Nanobody substitutions against a CHRD domain-containing protein from Spirosomataceae

The surface that the nanobody covers on this CHRD domain-containing protein is made mostly of strands and loops, with a helix at one edge. It mixes exposed hydrophobic side chains with small polar residues and accessible backbone. All structures and effects described here come from comparing computed models, and none is measured.

Target sequence: MKNLLTLAVLLVGLTFASCKKDEVASSDVAFMAMLSGSEEVPAVTTTATGMFDGVYNKDTKILTYTITYSGITPTAWHIHKAAKGATGGVIFPLGTTFSSPFKSATVALTAEQETDLMAGNYYVNIHSAKSASGEIRGQLLKQ

Starting nanobody sequence: QVQLQESGGGLVQAGGSLRLSCAASGNTSSINFIGWYRQAPGKEREFVAAIYKDGGTEYADSVKGRFTISRDNAKNTVYLQMNSLKPEDTAVYYCASEDTGYWGQGTQVTVSS

The two are predicted to dock like this:
Amino acid sequence: MKNLLTLAVLLVGLTFASCKKDEVASSDVAFMAMLSGSEEVPAVTTTATGMFDGVYNKDTKILTYTITYSGITPTAWHIHKAAKGATGGVIFPLGTTFSSPFKSATVALTAEQETDLMAGNYYVNIHSAKSASGEIRGQLLKQ
Amino acid sequence: QVQLQESGGGLVQAGGSLRLSCAASGNTSSINFIGWYRQAPGKEREFVAAIYKDGGTEYADSVKGRFTISRDNAKNTVYLQMNSLKPEDTAVYYCASEDTGYWGQGTQVTVSS
């Protein structure tokens, strides 16, 4: 039952809602990757830019995200594991439909993957015909 | 919620083939993709292949050309055809979607040399 509307009667005066723990649940953690050619390994000269905006829910283990980009025609895009300045394998595919904005979600992360996400060990990479190994890249960082 | 169940693993000689199945049940209309992942002992879980609602597919570089992901909508089942198997393909294989919330038990694939 959507009784959220029903509580309007009793909460009319409460606009700021207590920031106390409302249930177990507000486990959302924001993440962002700012994508540029200078972050590629090796660096790529390009005017293309992109942004990955994510919200990770620690209860469901799902990263929900929006990707935006400009100045690039993507041929593939992924989340990879490596430290800044290194390259690594694909952890999460981001799909084969390339649009901006693009909204989607990952599969549930394992405990180890959650640790890597929180530690900034993942990066977002967008490939193109101009640069098959990647044209723009950014580390996925907790905000 | 979507429920996914893996099957089809087993022991196979190098160079052999196996077909894994991922049977989906529940509210399958809401999922965008089903993916296969694998985890070998002492290693991290890694992406293998995915199939999307629009029919697009993706593969990890290590399996591209050897593995084929496909879907039978009548059976609500996704398949991973694994050909030219190598000992390094030995792992527990899992299927998952963005809507499953957790991983199943997986299916063991063992490739002997």
């Amino acid at each position: 039952m959507k009784n959220l509307l029903t509580l309007a009667v009793l909460l009319v005066g409460l606009t700021f809602a207590s920031c106390k723990k409302d249930e177990v649940a507000s486990s959302d953690v924001a993440f962002m990757a700012m994508l540029s050619g200078s972050e590629e390994v090796p660096a790529v000269t390009t005017t293309a830019t992109g942004m990955f905006d994510g919200v990770y829910n620690k209860d469901t283990k799902i990263l929900t995200y929006t990707i935006t980009y400009s100045g690039i025609t993507p041929t593939a895009w992924h989340i990879h594991k490596a430290a800044k300045g290194a390259t690594g394998g694909v952890i999460f595919p981001l799909g084969t439909t390339f649009s901006s904005p693009f909204k989607s979600a990952t599969v549930a992360l394992t405990a180890e993957q959650e640790t890597d996400l929180m530690a900034g060990n993942y990066y977002v990479n967008i490939h193109s015909a101009k640069s098959a190994s990647g044209e723009i890249r950014g580390q996925l960082l907790k905000q | 919620q979507v429920q996914l169940q893996e099957s089809g693993g087993g022991l196979v000689q190098a160079g052999g083939s196996l077909r894994l199945s991922c049977a989906a049940s529940g509210n399958t209309s809401s999922i965008n993709f089903i993916g296969w992942y694998r985890q070998a002992p002492g290693k991290e879980r890694e992406f293998v292949a995915a199939i999307y609602k629009d029919g697009g597919t993706e593969y990890a570089d290590s399996v591209k050309g050897r593995f084929t992901i496909s879907r039978d909508n009548a059976k609500n089942t996704v398949y991973l055809q694994m050909n030219s198997l190598k000992p390094e393909d030995t792992a527990v294989y899992y299927c998952a979607s963005e809507d499953t919330g957790y991983w199943g038990q997986g299916t063991q694939v063992t490739v002997s040399s």

Numbering runs sequentially along each chain, with no antibody scheme applied. In the starting design, which is the first lead, the binder's CDR2 lies along the target's G95 to T97 loop, and CDR1 and CDR3 sit near target A105 and V107. The framework takes part as well, reaching target K81, V90, P93 and T110.

The first design combines Y52M, A96F and E98M, and it is predicted to weaken the interaction greatly. In the lead, binder Y52 hydrogen bonds to the backbone of target G95, while binder A96 and E98 rest against target V107 and A105. The variant cannot be placed reliably on the target. Losing polar groups or crowding V107 with a phenyl ring could be responsible, but the substitutions cannot be judged separately.

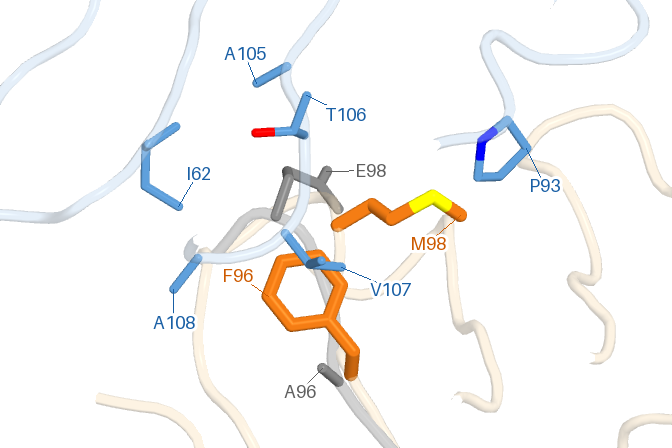
E98M and A96F, laid onto the earlier pose near target A105 and V107, with old side chains gray, new ones orange and target residues blue. In every panel, a dashed line is a polar contact in that particular model; the text counts only contacts that most of the models share.

The predicted effect of T100S, in CDR3, is favorable. Neither threonine nor serine keeps a steady contact with the target here, so the contacts do not explain why removing a methyl group helps. This design becomes the current lead.

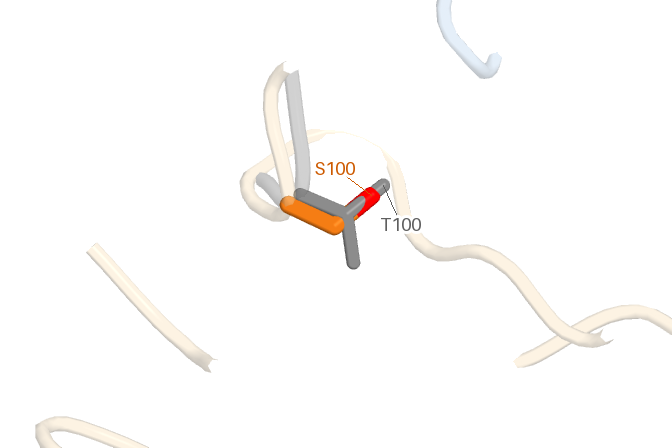
T100S, with no target residue close enough to be drawn.

With F33W, G101D and Y102H together, modelled binding improves over the current lead. In CDR1, the phenylalanine lay against target V107, whereas the tryptophan lies against target P93, a natural partner for a broad aromatic ring. Binder D101 only grazes target I62 and A108, and binder H102, like the tyrosine before it, makes no lasting contact.

The surroundings adjust too. Binder Y37 leaves target V107 and hydrogen bonds to the backbone of I91, binder Y52 trades its bond to target G95 for contact with P93, and binder D54 bonds to target T96 in place of T97. No single substitution can take the credit, and all three are carried forward.

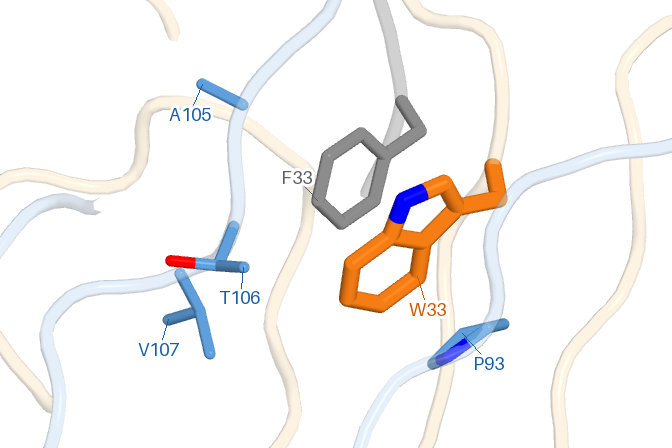
F33W, with target P93, A105, T106 and V107.

The model suggests that D54G, E58D and S100T together leave affinity lower than before. Glycine removes the hydrogen bond from binder position 54 to target T96. The shorter aspartate at binder 58 still bonds to target H78, and the restored threonine at binder 100 only brushes the target. Binder A96 also loses contact with target V107. The missing bond is a plausible cause, though this design does not isolate it.

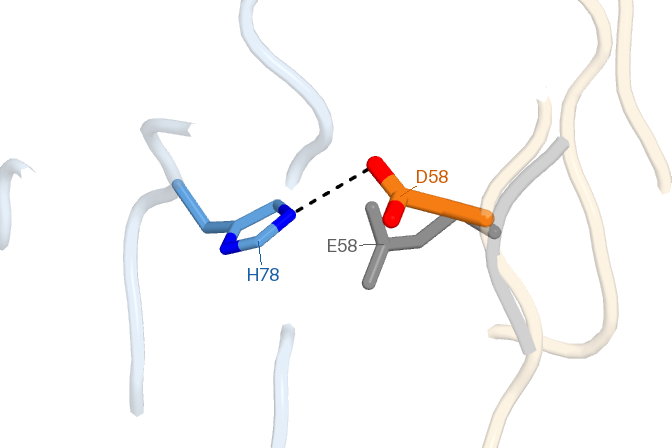
E58D, with target H78.

D54G alone is expected to weaken binding. The CDR2 aspartate's hydrogen bond to target T96 gives way to a glancing contact, and binder E44 comes close to the like charge of target E112. This substitution could therefore account for at least part of the previous loss, and the lead keeps D54.

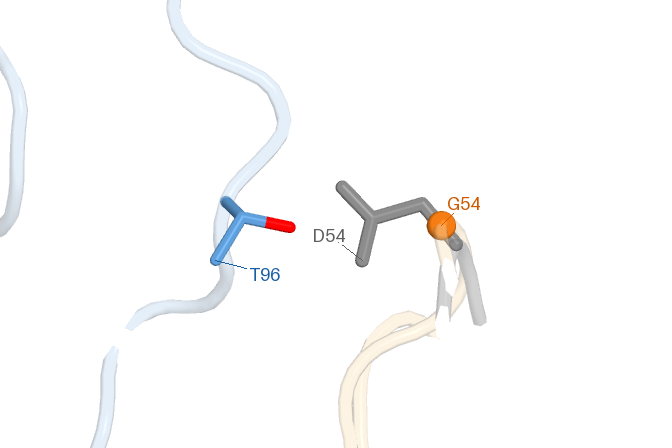
D54G, with target T96.

The D54Y variant is predicted to bind much less tightly than the current lead. A long aromatic side chain replaces the compact carboxylate that bonds to target T96, and no dependable binding pose emerges. Tyrosine can form hydrogen bonds, but its hydroxyl probably sits too far out to reproduce this one.

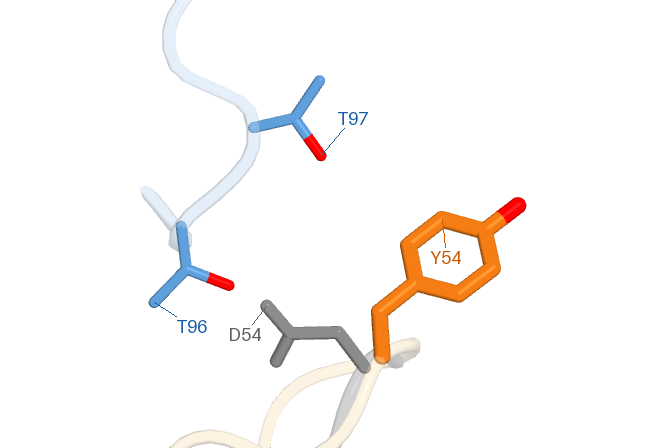
D54Y, laid onto the earlier pose beside target T96 and T97.

W33Y greatly weakens the predicted interaction. The binder's tryptophan rests on target P93, and with tyrosine the model finds no convincing arrangement of the complex. Aromatic character alone seems insufficient, and the larger indole surface or its ring NH may be what matters.

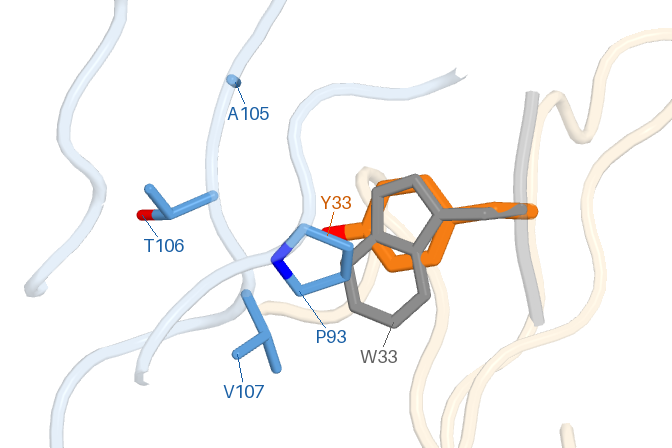
W33Y, laid onto the earlier pose near target P93 and V107.

The computed effect of E58V is strongly detrimental. Binder E58, in CDR2, both lies against target H78 and hydrogen bonds to it, a pairing that suits a carboxylate and an imidazole. Valine is short and nonpolar and cannot make that bond, which may be why the binder's position becomes uncertain.

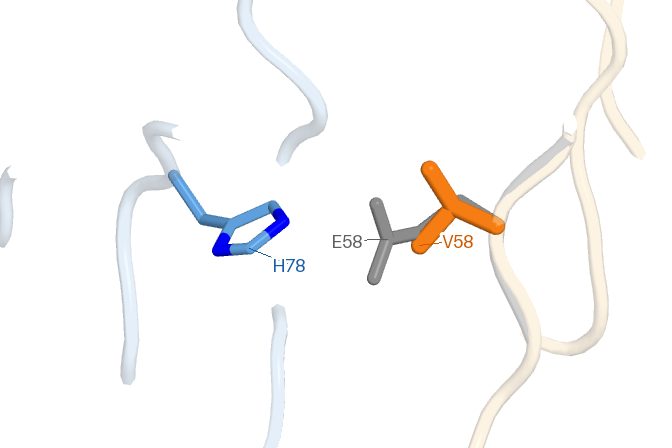
E58V, laid onto the earlier pose beside target H78.

With D54H, modelled binding deteriorates sharply against the current lead. Histidine could in principle hydrogen bond to target T96 as the aspartate does, yet the variant has no well-defined pose. Polarity apparently does not make up for a different shape and the loss of the negative charge.

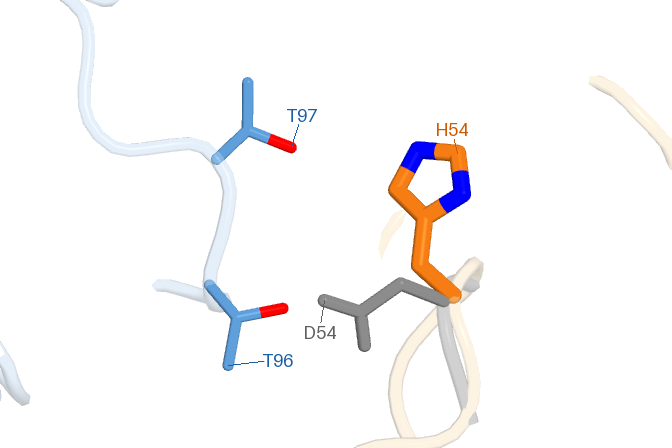
D54H, laid onto the earlier pose beside target T96 and T97.

The model suggests that D54A leaves affinity far lower than before. Alanine has nothing with which to bond to target T96, and the complex is again unresolved. Since a small side chain also fares badly, crowding cannot be the whole explanation at binder position 54. The contacts do not show why glycine costs less than alanine.

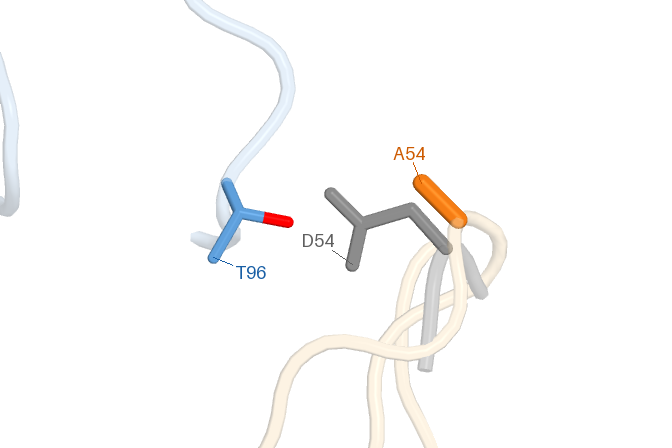
D54A, with target T96.

E58Y is expected to weaken binding severely. A tyrosine might stack against target H78, but it displaces the glutamate that hydrogen bonds there, and no trustworthy pose results. Together with valine, this suggests that the histidine is better served by an acidic partner than by added hydrophobic surface.

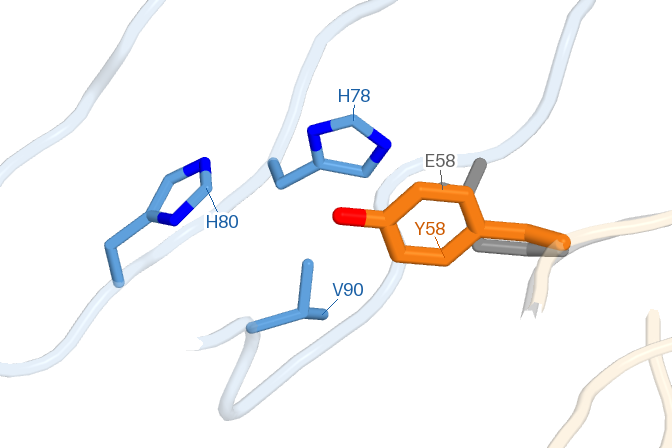
E58Y, laid onto the earlier pose near target H78, H80 and V90.

The variant with Y52T, E58Y and D99M is predicted to bind far more weakly than the current lead. Threonine removes the ring that spans target P93, G95 and T96, tyrosine removes the carboxylate facing target H78, and methionine replaces a CDR3 residue with no steady contact. The binder cannot be positioned with confidence. E58Y does as much on its own, so little can be inferred about the other two.

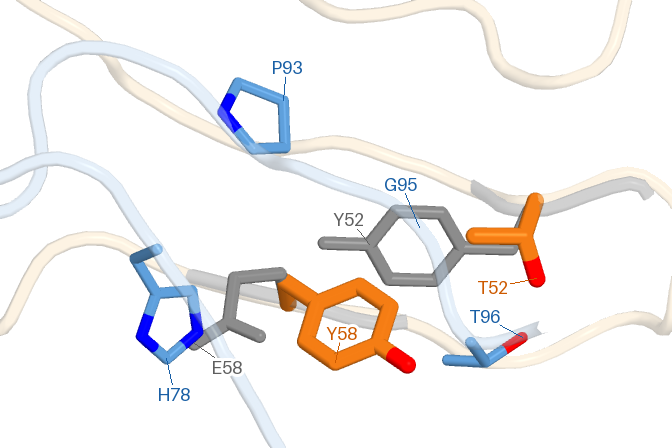
E58Y and Y52T, laid onto the earlier pose near target H78, P93, G95 and T96.

E98D greatly strengthens the predicted interaction. The CDR3 glutamate only skimmed target S104, A105 and T106, whereas the aspartate hydrogen bonds to S104. Binder N32 also gains contact with target F102, and binder D101 forms a backbone-to-backbone hydrogen bond with target A108. The charge is unchanged, so the likely benefit is geometric: a side chain one carbon shorter puts the carboxylate by the serine and may let the loop seat more closely. This design becomes the current lead.

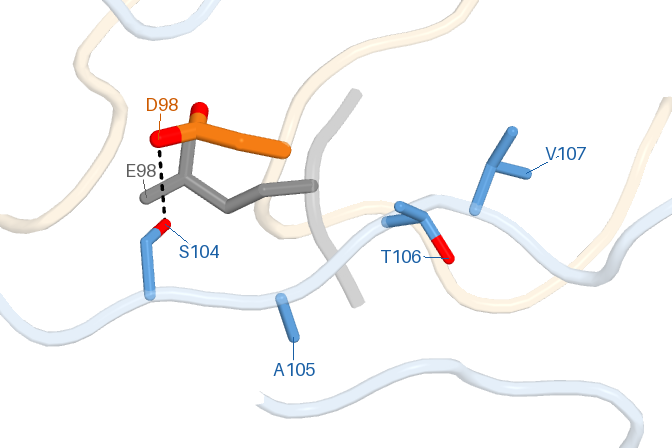
E98D, with target S104, A105, T106 and V107.

The predicted effect of D54R is strongly detrimental. The long, positive arginine merely brushes target T96 and T97, the hydrogen bond to T96 is gone, and binder D101 loses its backbone bond to target A108. This fits the other substitutions at binder 54, none of which appears to replace what aspartate offers the threonine.

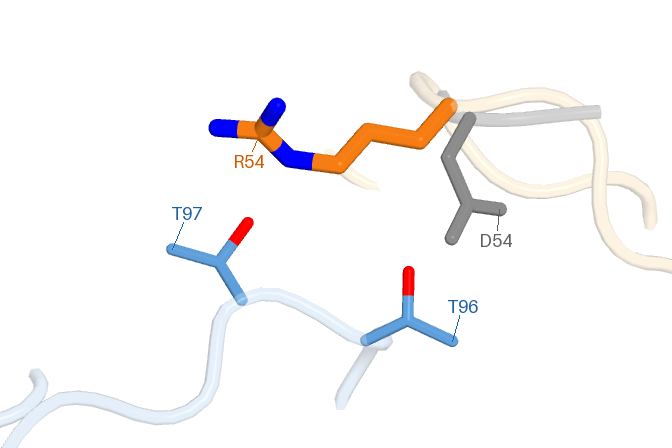
D54R, with target T96 and T97.

With N32R, in CDR1, computed binding falls well below the current lead. Like asparagine, the arginine lies against target F102, and it also reaches target S104 and hydrogen bonds to it. Binder W103 gains contact with target T110. However, binder D98 loses its own bond to S104, and binder D101 loses its backbone bond to target A108. The arginine seems to compete for the serine, gaining a contact at the expense of a better CDR3 arrangement.

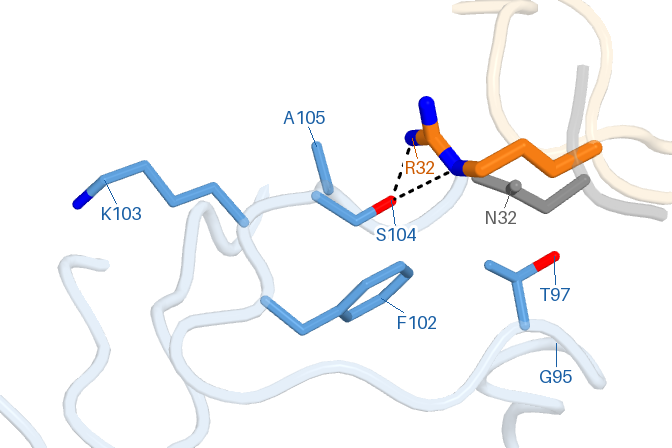
N32R, with target T97, F102, S104 and A105.

The model suggests that Y52F leaves affinity much lower than before. The phenylalanine still covers target P93, G95 and T96 and adds L94, but the pose shifts. Binder W33 gives up its contact and hydrogen bond with target P93 and moves to A105 and T106, while binder N32 leaves target F102 for S104. The tyrosine hydroxyl may help hold the original register, although it has no evident hydrogen bond to the target in the lead.

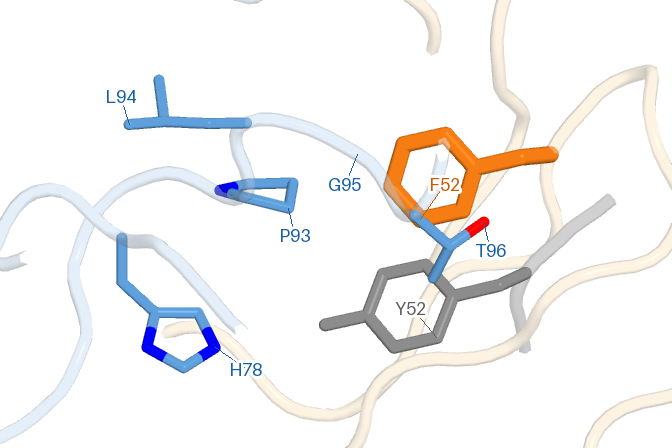
Y52F, with target H78, P93, L94, G95 and T96.

D98M is expected to weaken binding greatly. Methionine cannot reproduce the aspartate's hydrogen bond to target S104, and the model settles on no reliable pose. With glutamate also inferior here, the position appears to need both a short reach and a good hydrogen-bond acceptor.

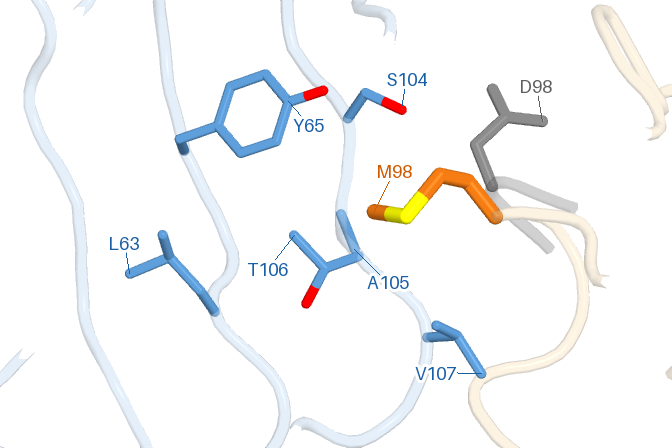
D98M, laid onto the earlier pose near target S104, A105 and V107.

The D101N variant is predicted to bind more tightly than the current lead. Both residues lie against target I62 and keep the backbone hydrogen bond with target A108, so the contacts do not distinguish them. A neutral amide may be easier than a charge to accommodate beside isoleucine. The substitution is carried forward.

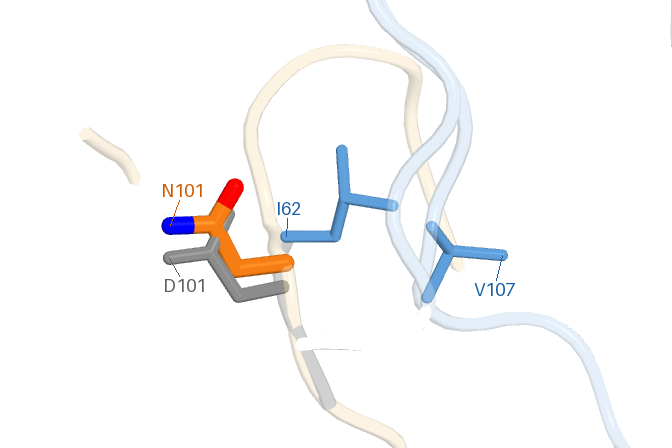
D101N, with target I62 and V107.

This last design is the best overall, with a confidently modelled interface and predicted binding far better than at the start. It differs from the starting nanobody by F33W, E98D, T100S, G101N and Y102H.

Final nanobody sequence: QVQLQESGGGLVQAGGSLRLSCAASGNTSSINWIGWYRQAPGKEREFVAAIYKDGGTEYADSVKGRFTISRDNAKNTVYLQMNSLKPEDTAVYYCASDDSNHWGQGTQVTVSS

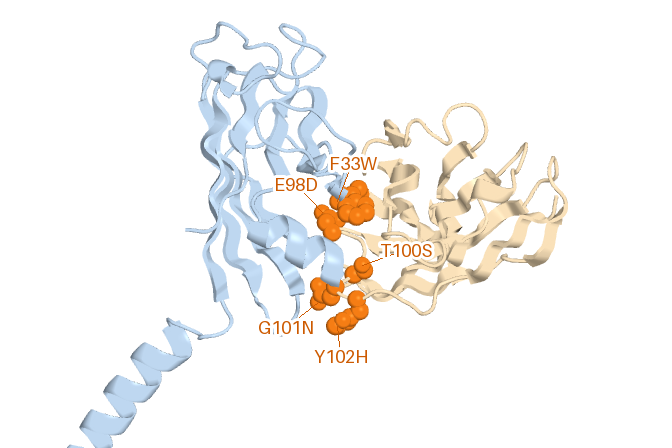
The final complex, with the target pale blue, the binder pale orange and the side chains that differ from the start as orange spheres.

Against this target, the predictions favor precisely placed acidic side chains around an aromatic center. The binder's D54 bonds to target T96, its E58 to H78, and its D98 to S104. Binder W33 and Y52 cover target P93 and the adjoining loop, with W33 also bonding to the proline's backbone. Asparagine is preferred to arginine at binder 32, beside target F102, and to aspartate at binder 101, beside target I62. Serine is preferred to threonine at binder 100, for reasons that remain unclear.

The framework supports these contacts in the model, though it is untested by substitution. Binder Y37 and W103 bond to the backbone of target I91 and A108, binder F47 covers target V90 and P93, and binder E44 forms a salt bridge with target K81. The predictions argue against replacing D54, giving up the carboxylate at binder 58, lengthening binder 98 or placing a rival for target S104 at binder 32. They also disfavor even the conservative aromatic exchanges W33Y and Y52F.